The binder covers a stretch of β-strands and adjoining loops on a DUF3870 domain-containing protein from Actinomycetes. Aromatic and aliphatic side chains fill much of this surface, with charged and polar groups around them.

Target sequence: MGREIIVTGYAKMPTGTMVRALYGTLAMGARVDIETHTIIEGWASLFAPQTQKWVSELLTGRNLMSDDTEFVDRIQRDYWGSAQGAICQCYRDMVRRYRETYARQEAGSTSQHGSTPATQTGDESPMP

The starting design is a helical minibinder of 70 residues: SPLADKLSPAQIARLKEVAKAPDSEFEKLAIEGTREVEKELGDPEVAFRALPFVFAYRVSPKMGELFLNQ

A model of the two together, with the target as the first chain:
Amino acid sequence: MGREIIVTGYAKMPTGTMVRALYGTLAMGARVDIETHTIIEGWASLFAPQTQKWVSELLTGRNLMSDDTEFVDRIQRDYWGSAQGAICQCYRDMVRRYRETYARQEAGSTSQHGSTPATQTGDESPMP
Amino acid sequence: SPLADKLSPAQIARLKEVAKAPDSEFEKLAIEGTREVEKELGDPEVAFRALPFVFAYRVSPKMGELFLNQ
């Protein structure tokens, strides 16, 4: 049974010397165990290999539903680059998206109750 | 729709090779490779997802495949 999901987060980067189609946007993603709400693997679109590896390692094990402040605390304490704020914002965006999506799935599961009227098959579109 | 439905097999293979690039070449190859795919597609929404796919696949093939097919 698949108990893992992918969640992403985005933030605007400070302007720099690089120009591309995704100019100024930092992306982050994580494979998450939805039973524990913990990140199994994560990445951020930071091109410096040591920074990318460091951030990936720091993401591993973070809990997206609890008051786990370790990621943000470590970035604020130990990452003195111009992208510090963007990295934190990107992570917070990912946490918010995870919580919102998880809540919607739980609400969708509970609103799928069986009504057994005498007839009528409901070949309905998915509920909004 | 999944990114896998929007990219050709050749484009996917090229992005996977970019994801495997040595650390010293990664930034250059990632920027060049995603720009080439962007130009070939002409669709900014698909191109926007190519770079995140490269980063995801570089972390692990499993994460990359999940991203590609989600």

All structures and outcomes here come from computation, and no affinity has been measured. Each round applies a mutation to the incumbent, the best design so far, and compares the two.

Round 1 is K62P. In the binder's fourth helix, K62 forms a salt bridge with target E4 and lies against the like-charged R31. The short version for K62P: likely worse binding, by prediction. Proline makes no lasting contact with the target. Losing the salt bridge probably costs more than relief from R31 returns, and proline may also disturb the helix.

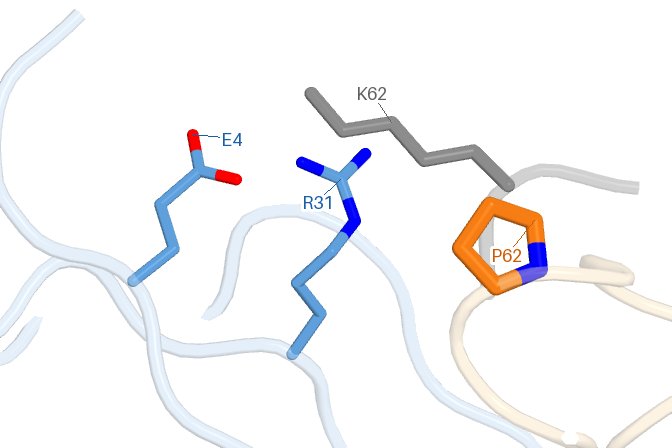
K62P beside target E4 and R31, with the old side chain gray, the new one orange and target residues blue. These views use one predicted model apiece and draw its polar contacts as dashes; the text goes by what most predictions agree on, which may be fewer bonds.

Round 2 is E27M, in the binder's second helix, where E27 rests against target F47. When E27M is introduced, the modelled complex is weaker. Methionine still touches F47, so the contacts do not explain the loss.

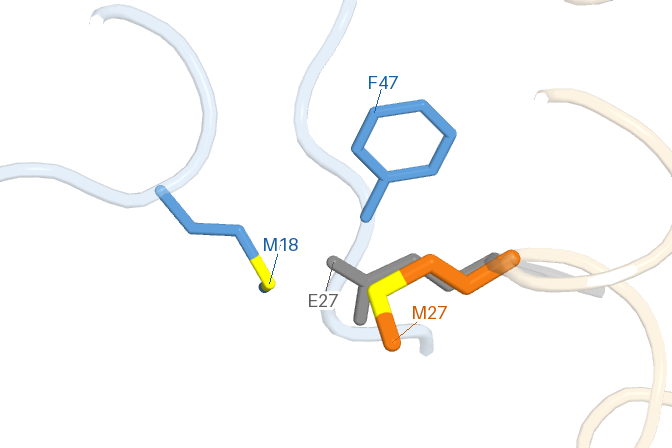
E27M with target M18 and F47.

Round 3 is S60A. S60, in the loop after the binder's third helix, hydrogen-bonds to target E41. Judged against the incumbent, S60A confers diminished predicted binding. Alanine only grazes E41, and the contacts of binder I31 with target F47 and binder M63 with target A30 lapse. The missing hydroxyl is the likely cause, since a methyl group offers a carboxylate no hydrogen bond.

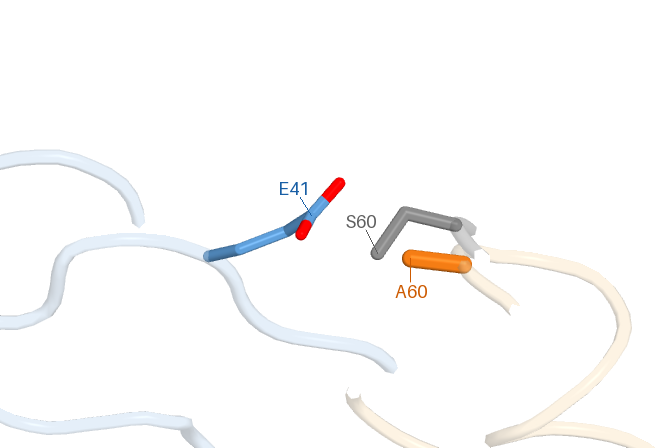
S60A next to target E41.

Round 4 is D23I. In the second helix, D23 touches target P49 and forms a salt bridge with target K53. The D23I form of the binder is expected to grip the target less tightly. Isoleucine keeps the P49 contact but cannot pair with the lysine, which plausibly accounts for the drop.

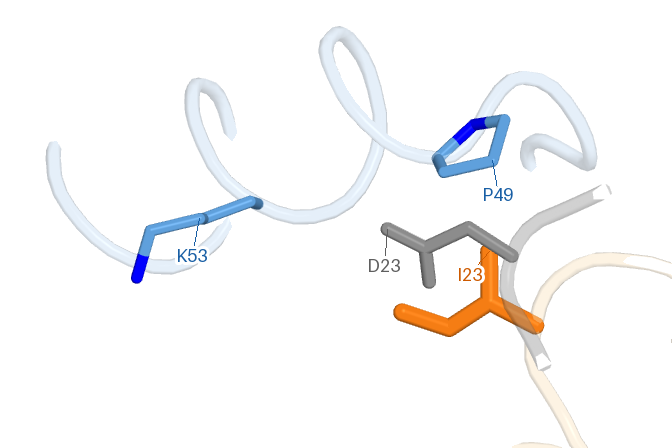
D23I with target P49 and K53.

Round 5 is F55D. From the third helix, F55 nestles among target W43, S45, L46, F47 and Q52. The short version for F55D: likely far worse predicted binding. The variant cannot be placed on the target with any certainty. Presumably a short, charged side chain leaves this largely nonpolar site unfilled and is costly to strip of water.

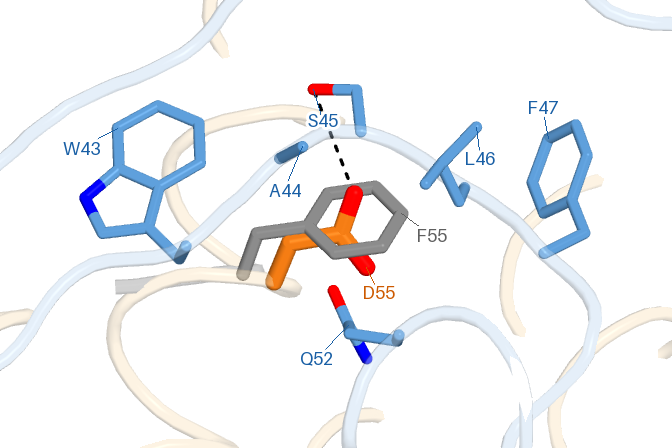
F55D among target W43, A44, S45, L46, F47 and Q52.

Round 6 is F55M, replacing the same ring in its site between target W43 and F47. With F55M introduced, the computed complex is much weaker. Methionine reaches W43, S45, L46 and F47 but not Q52, and binder I31 loses target F47. Hydrophobicity alone seems insufficient: a flexible chain probably cannot stand in for a broad, flat ring.

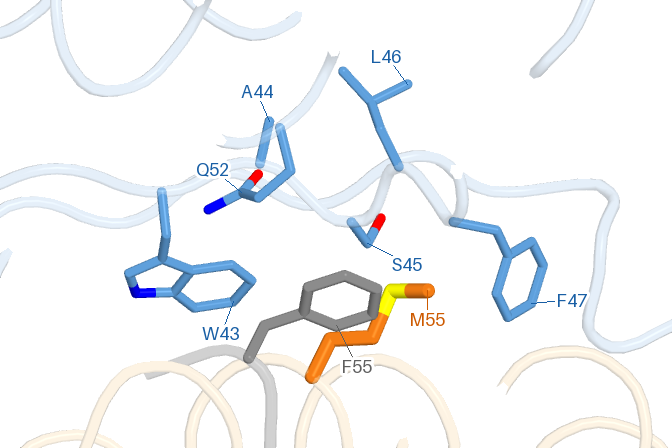
F55M among target W43, A44, S45, L46, F47 and Q52.

Round 7 is V59K. At the end of the third helix, V59 touches target E41 and W43. Judged against the incumbent, V59K confers improved predicted binding. Lysine keeps those contacts, adds target G42 and hydrogen-bonds to target S56, while binder P52 picks up target A27. The long chain likely supplies packing while bringing a positive charge near the acidic E41. The V59K design becomes the incumbent.

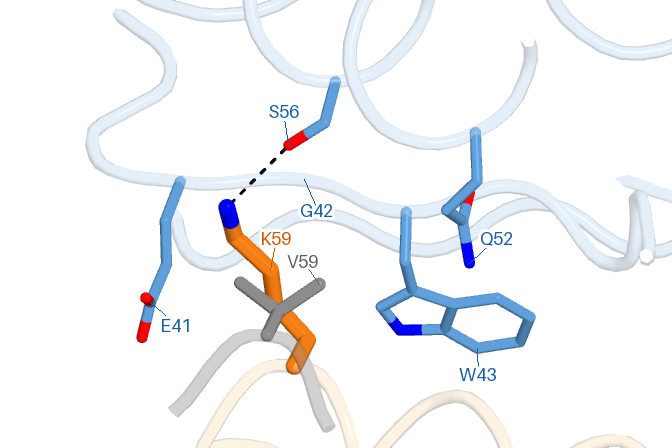
V59K with target E41, G42, W43, Q52 and S56.

Round 8 is L66K. In the fourth helix, L66 lies against target I6 and R31. The L66K form is predicted to grip the target far less tightly, and no reliable arrangement of the complex emerges. Lysine would trade a branched nonpolar partner for I6 for a positive charge near R31, and either effect could be responsible.

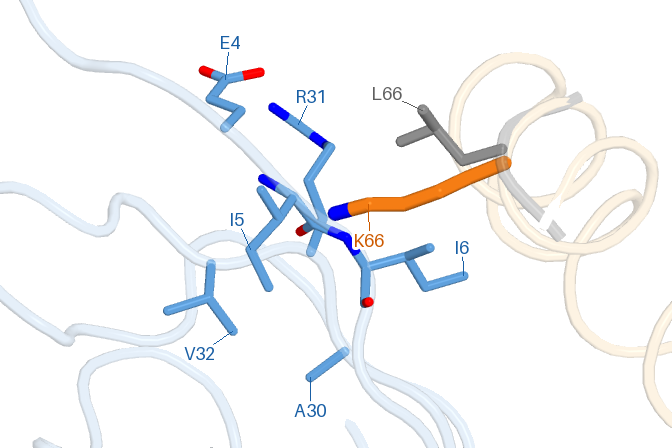
L66K laid onto the earlier design's pose, with target E4, I5, I6, A30, R31 and V32.

Round 9 is M63R. Also in the fourth helix, M63 spans target I6, A30, R31, E41 and W43. The short version for M63R: likely much worse binding in the model. The binder's position becomes uncertain. Although E41 offers an opposite charge, the bulky guanidinium is probably hard to accommodate between I6 and W43, with R31 close by.

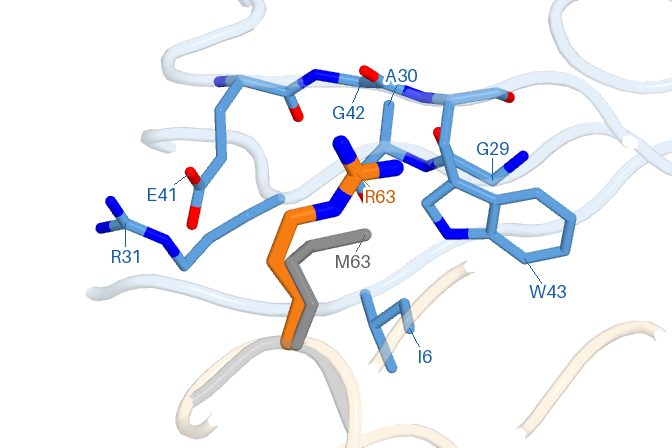
M63R laid onto the earlier design's pose, with target I6, G29, A30, R31, E41, G42 and W43.

Round 10 is A56I. The methyl group of A56, in the third helix, meets target W43. When A56I is introduced, the predicted complex is far weaker. There is no dependable model from which to read new contacts. A reasonable inference is that the helix sits too close to the tryptophan to leave room for a β-branched side chain.

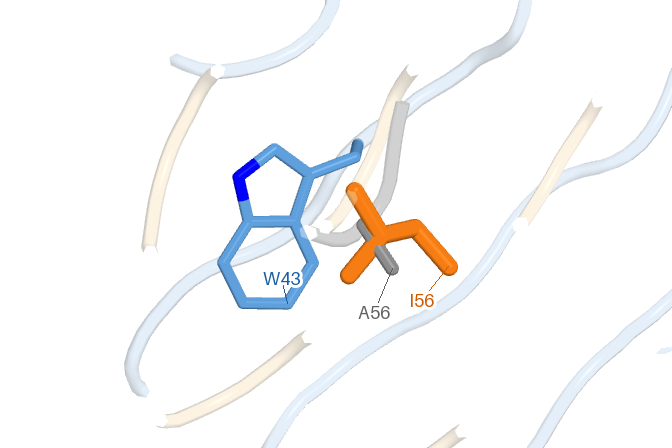
A56I against target W43.

Round 11 is K59G. The incumbent's K59 runs along target E41, G42 and W43 and hydrogen-bonds to S56. Relative to the incumbent, K59G confers diminished computed binding. Glycine retains only a faint contact with E41, and binder M63 exchanges target A30 for G42. This supports the idea that the lysine side chain itself contributes, through packing, charge or its hydrogen bond.

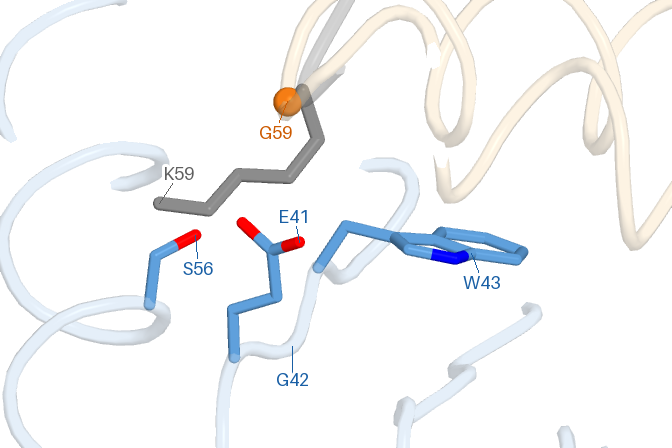
K59G with target E41, G42, W43 and S56.

Round 12 is F48Y. In the third helix, F48 touches target Y10. The F48Y form is expected to grip the target about as tightly as the incumbent. Tyrosine keeps the ring contact, and its hydroxyl apparently finds nothing useful to do. The incumbent keeps F48.

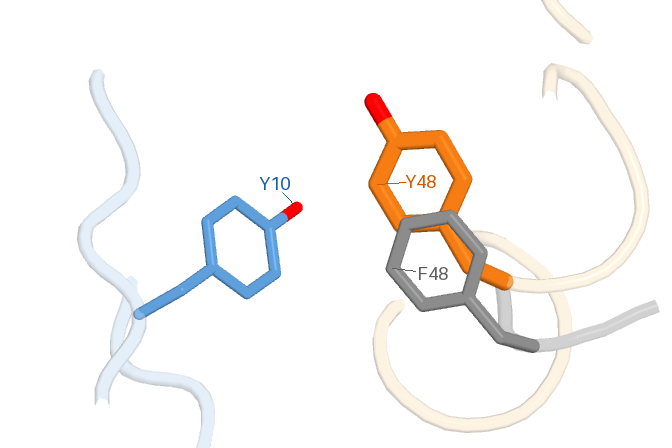
F48Y beside target Y10.

Round 13 is P52E. Within the third helix, P52 contacts target A27 and W43. The short version for P52E: likely better predicted binding. Glutamate holds both contacts and extends to target Y10, lying against it and forming a hydrogen bond. The second helix adjusts too: binder A30 gains target F47, binder T34 gains target L22, and binder E38 replaces T34 as hydrogen-bond partner of target Y23. Binder L51 loses Y23 and F47. The Y10 bond is a plausible source of the gain, though removing a helical proline and the accompanying shifts may also help. The incumbent now carries V59K/P52E.

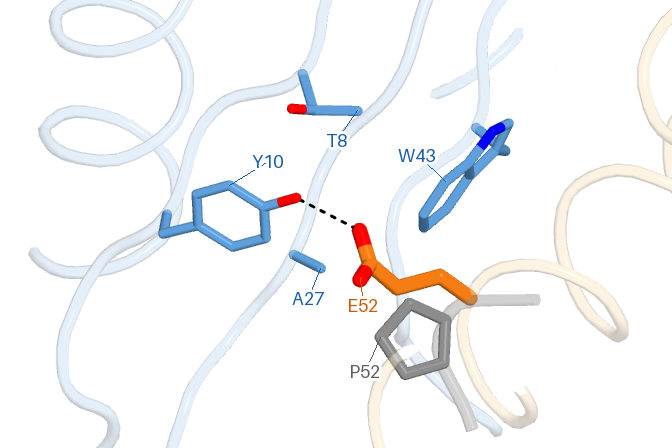
P52E with target T8, Y10, A27 and W43.

Round 14 is E27L, at the binder glutamate that still rests on target F47. With E27L introduced, the modelled complex is weaker. Leucine touches F47 and adds target M18, while binder T34 loses target L22 and other neighbors shift. Methionine and leucine have both kept F47 and fared worse, so the glutamate's charge or polarity may matter in a way the contacts do not reveal.

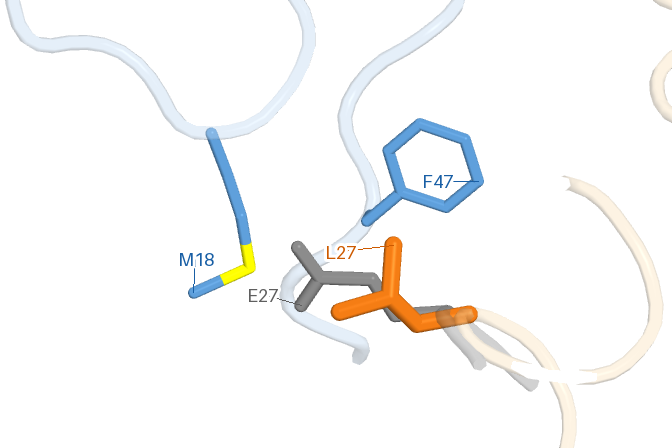
E27L with target M18 and F47.

Round 15 is K59D. In this incumbent, K59 touches target E41 and G42 and hydrogen-bonds to S56. Judged against it, K59D confers greatly diminished predicted binding. Aspartate still bonds to S56 but sets a negative charge beside E41, and binder M63 loses target I6, G29 and A30. Repulsion is the likely reason, and the S56 bond alone appears insufficient. Lysine outperforming valine and glycine, with aspartate far behind, fits a preference for positive charge here.

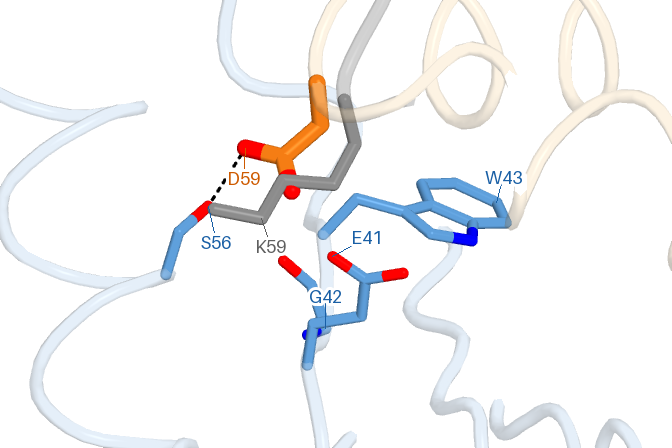
K59D with target E41, G42, W43 and S56.

Round 16 is F55S. Binder F55 here contacts target W43, S45, L46 and F47. The F55S form is computed to grip the target far less tightly, with no trustworthy placement of the binder. Serine probably leaves the site largely empty. As with aspartate and methionine, the loss points to a need for the ring's size and shape.

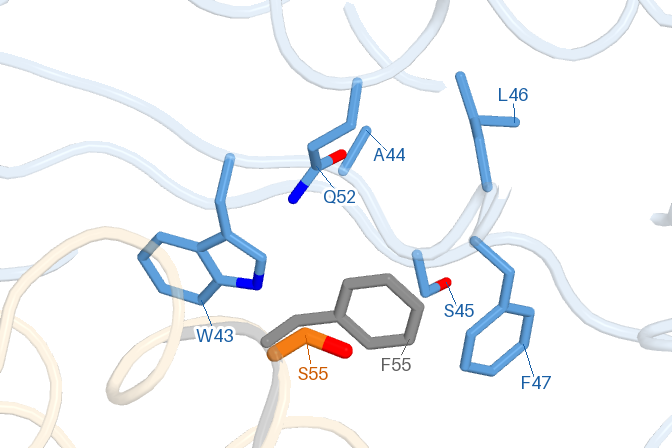
F55S among target W43, A44, S45, L46, F47 and Q52.

The best design overall is V59K/P52E, which is predicted to bind far better than the start and has a confidently modelled interface.

Final sequence: SPLADKLSPAQIARLKEVAKAPDSEFEKLAIEGTREVEKELGDPEVAFRALEFVFAYRKSPKMGELFLNQ

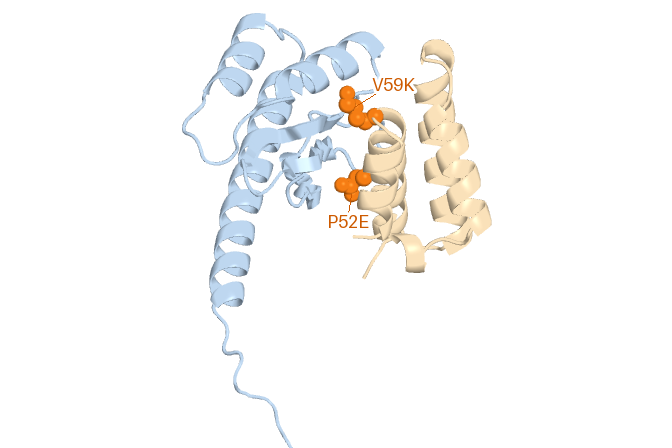
The whole final complex, with the target pale blue, the binder pale orange and the side chains that differ from the start as orange spheres.

The predictions favor a closely fitted nonpolar center over the target's W43, F47 and I6. On the binder, that means phenylalanine at 55 between W43 and F47, a small alanine at 56 against W43, methionine at 63 between I6 and W43, and leucine at 66 on I6. Either phenylalanine or tyrosine serves at 48, against target Y10.

Around that center, they favor matched polar partners: binder E52 for target Y10, binder K59 for target E41 and S56, binder S60 for target E41, and binder K62 for target E4. Acidic residues also beat the nonpolar replacements tried at binder positions 23 and 27, although the final model no longer shows the salt bridge between D23 and target K53.

The changes to avoid, by these predictions, are removing the ring at binder position 55, adding bulk at 56, putting positive charge at 63 or 66, placing an acid at 59 beside target E41, and trading the polar side chains at the rim for nonpolar ones.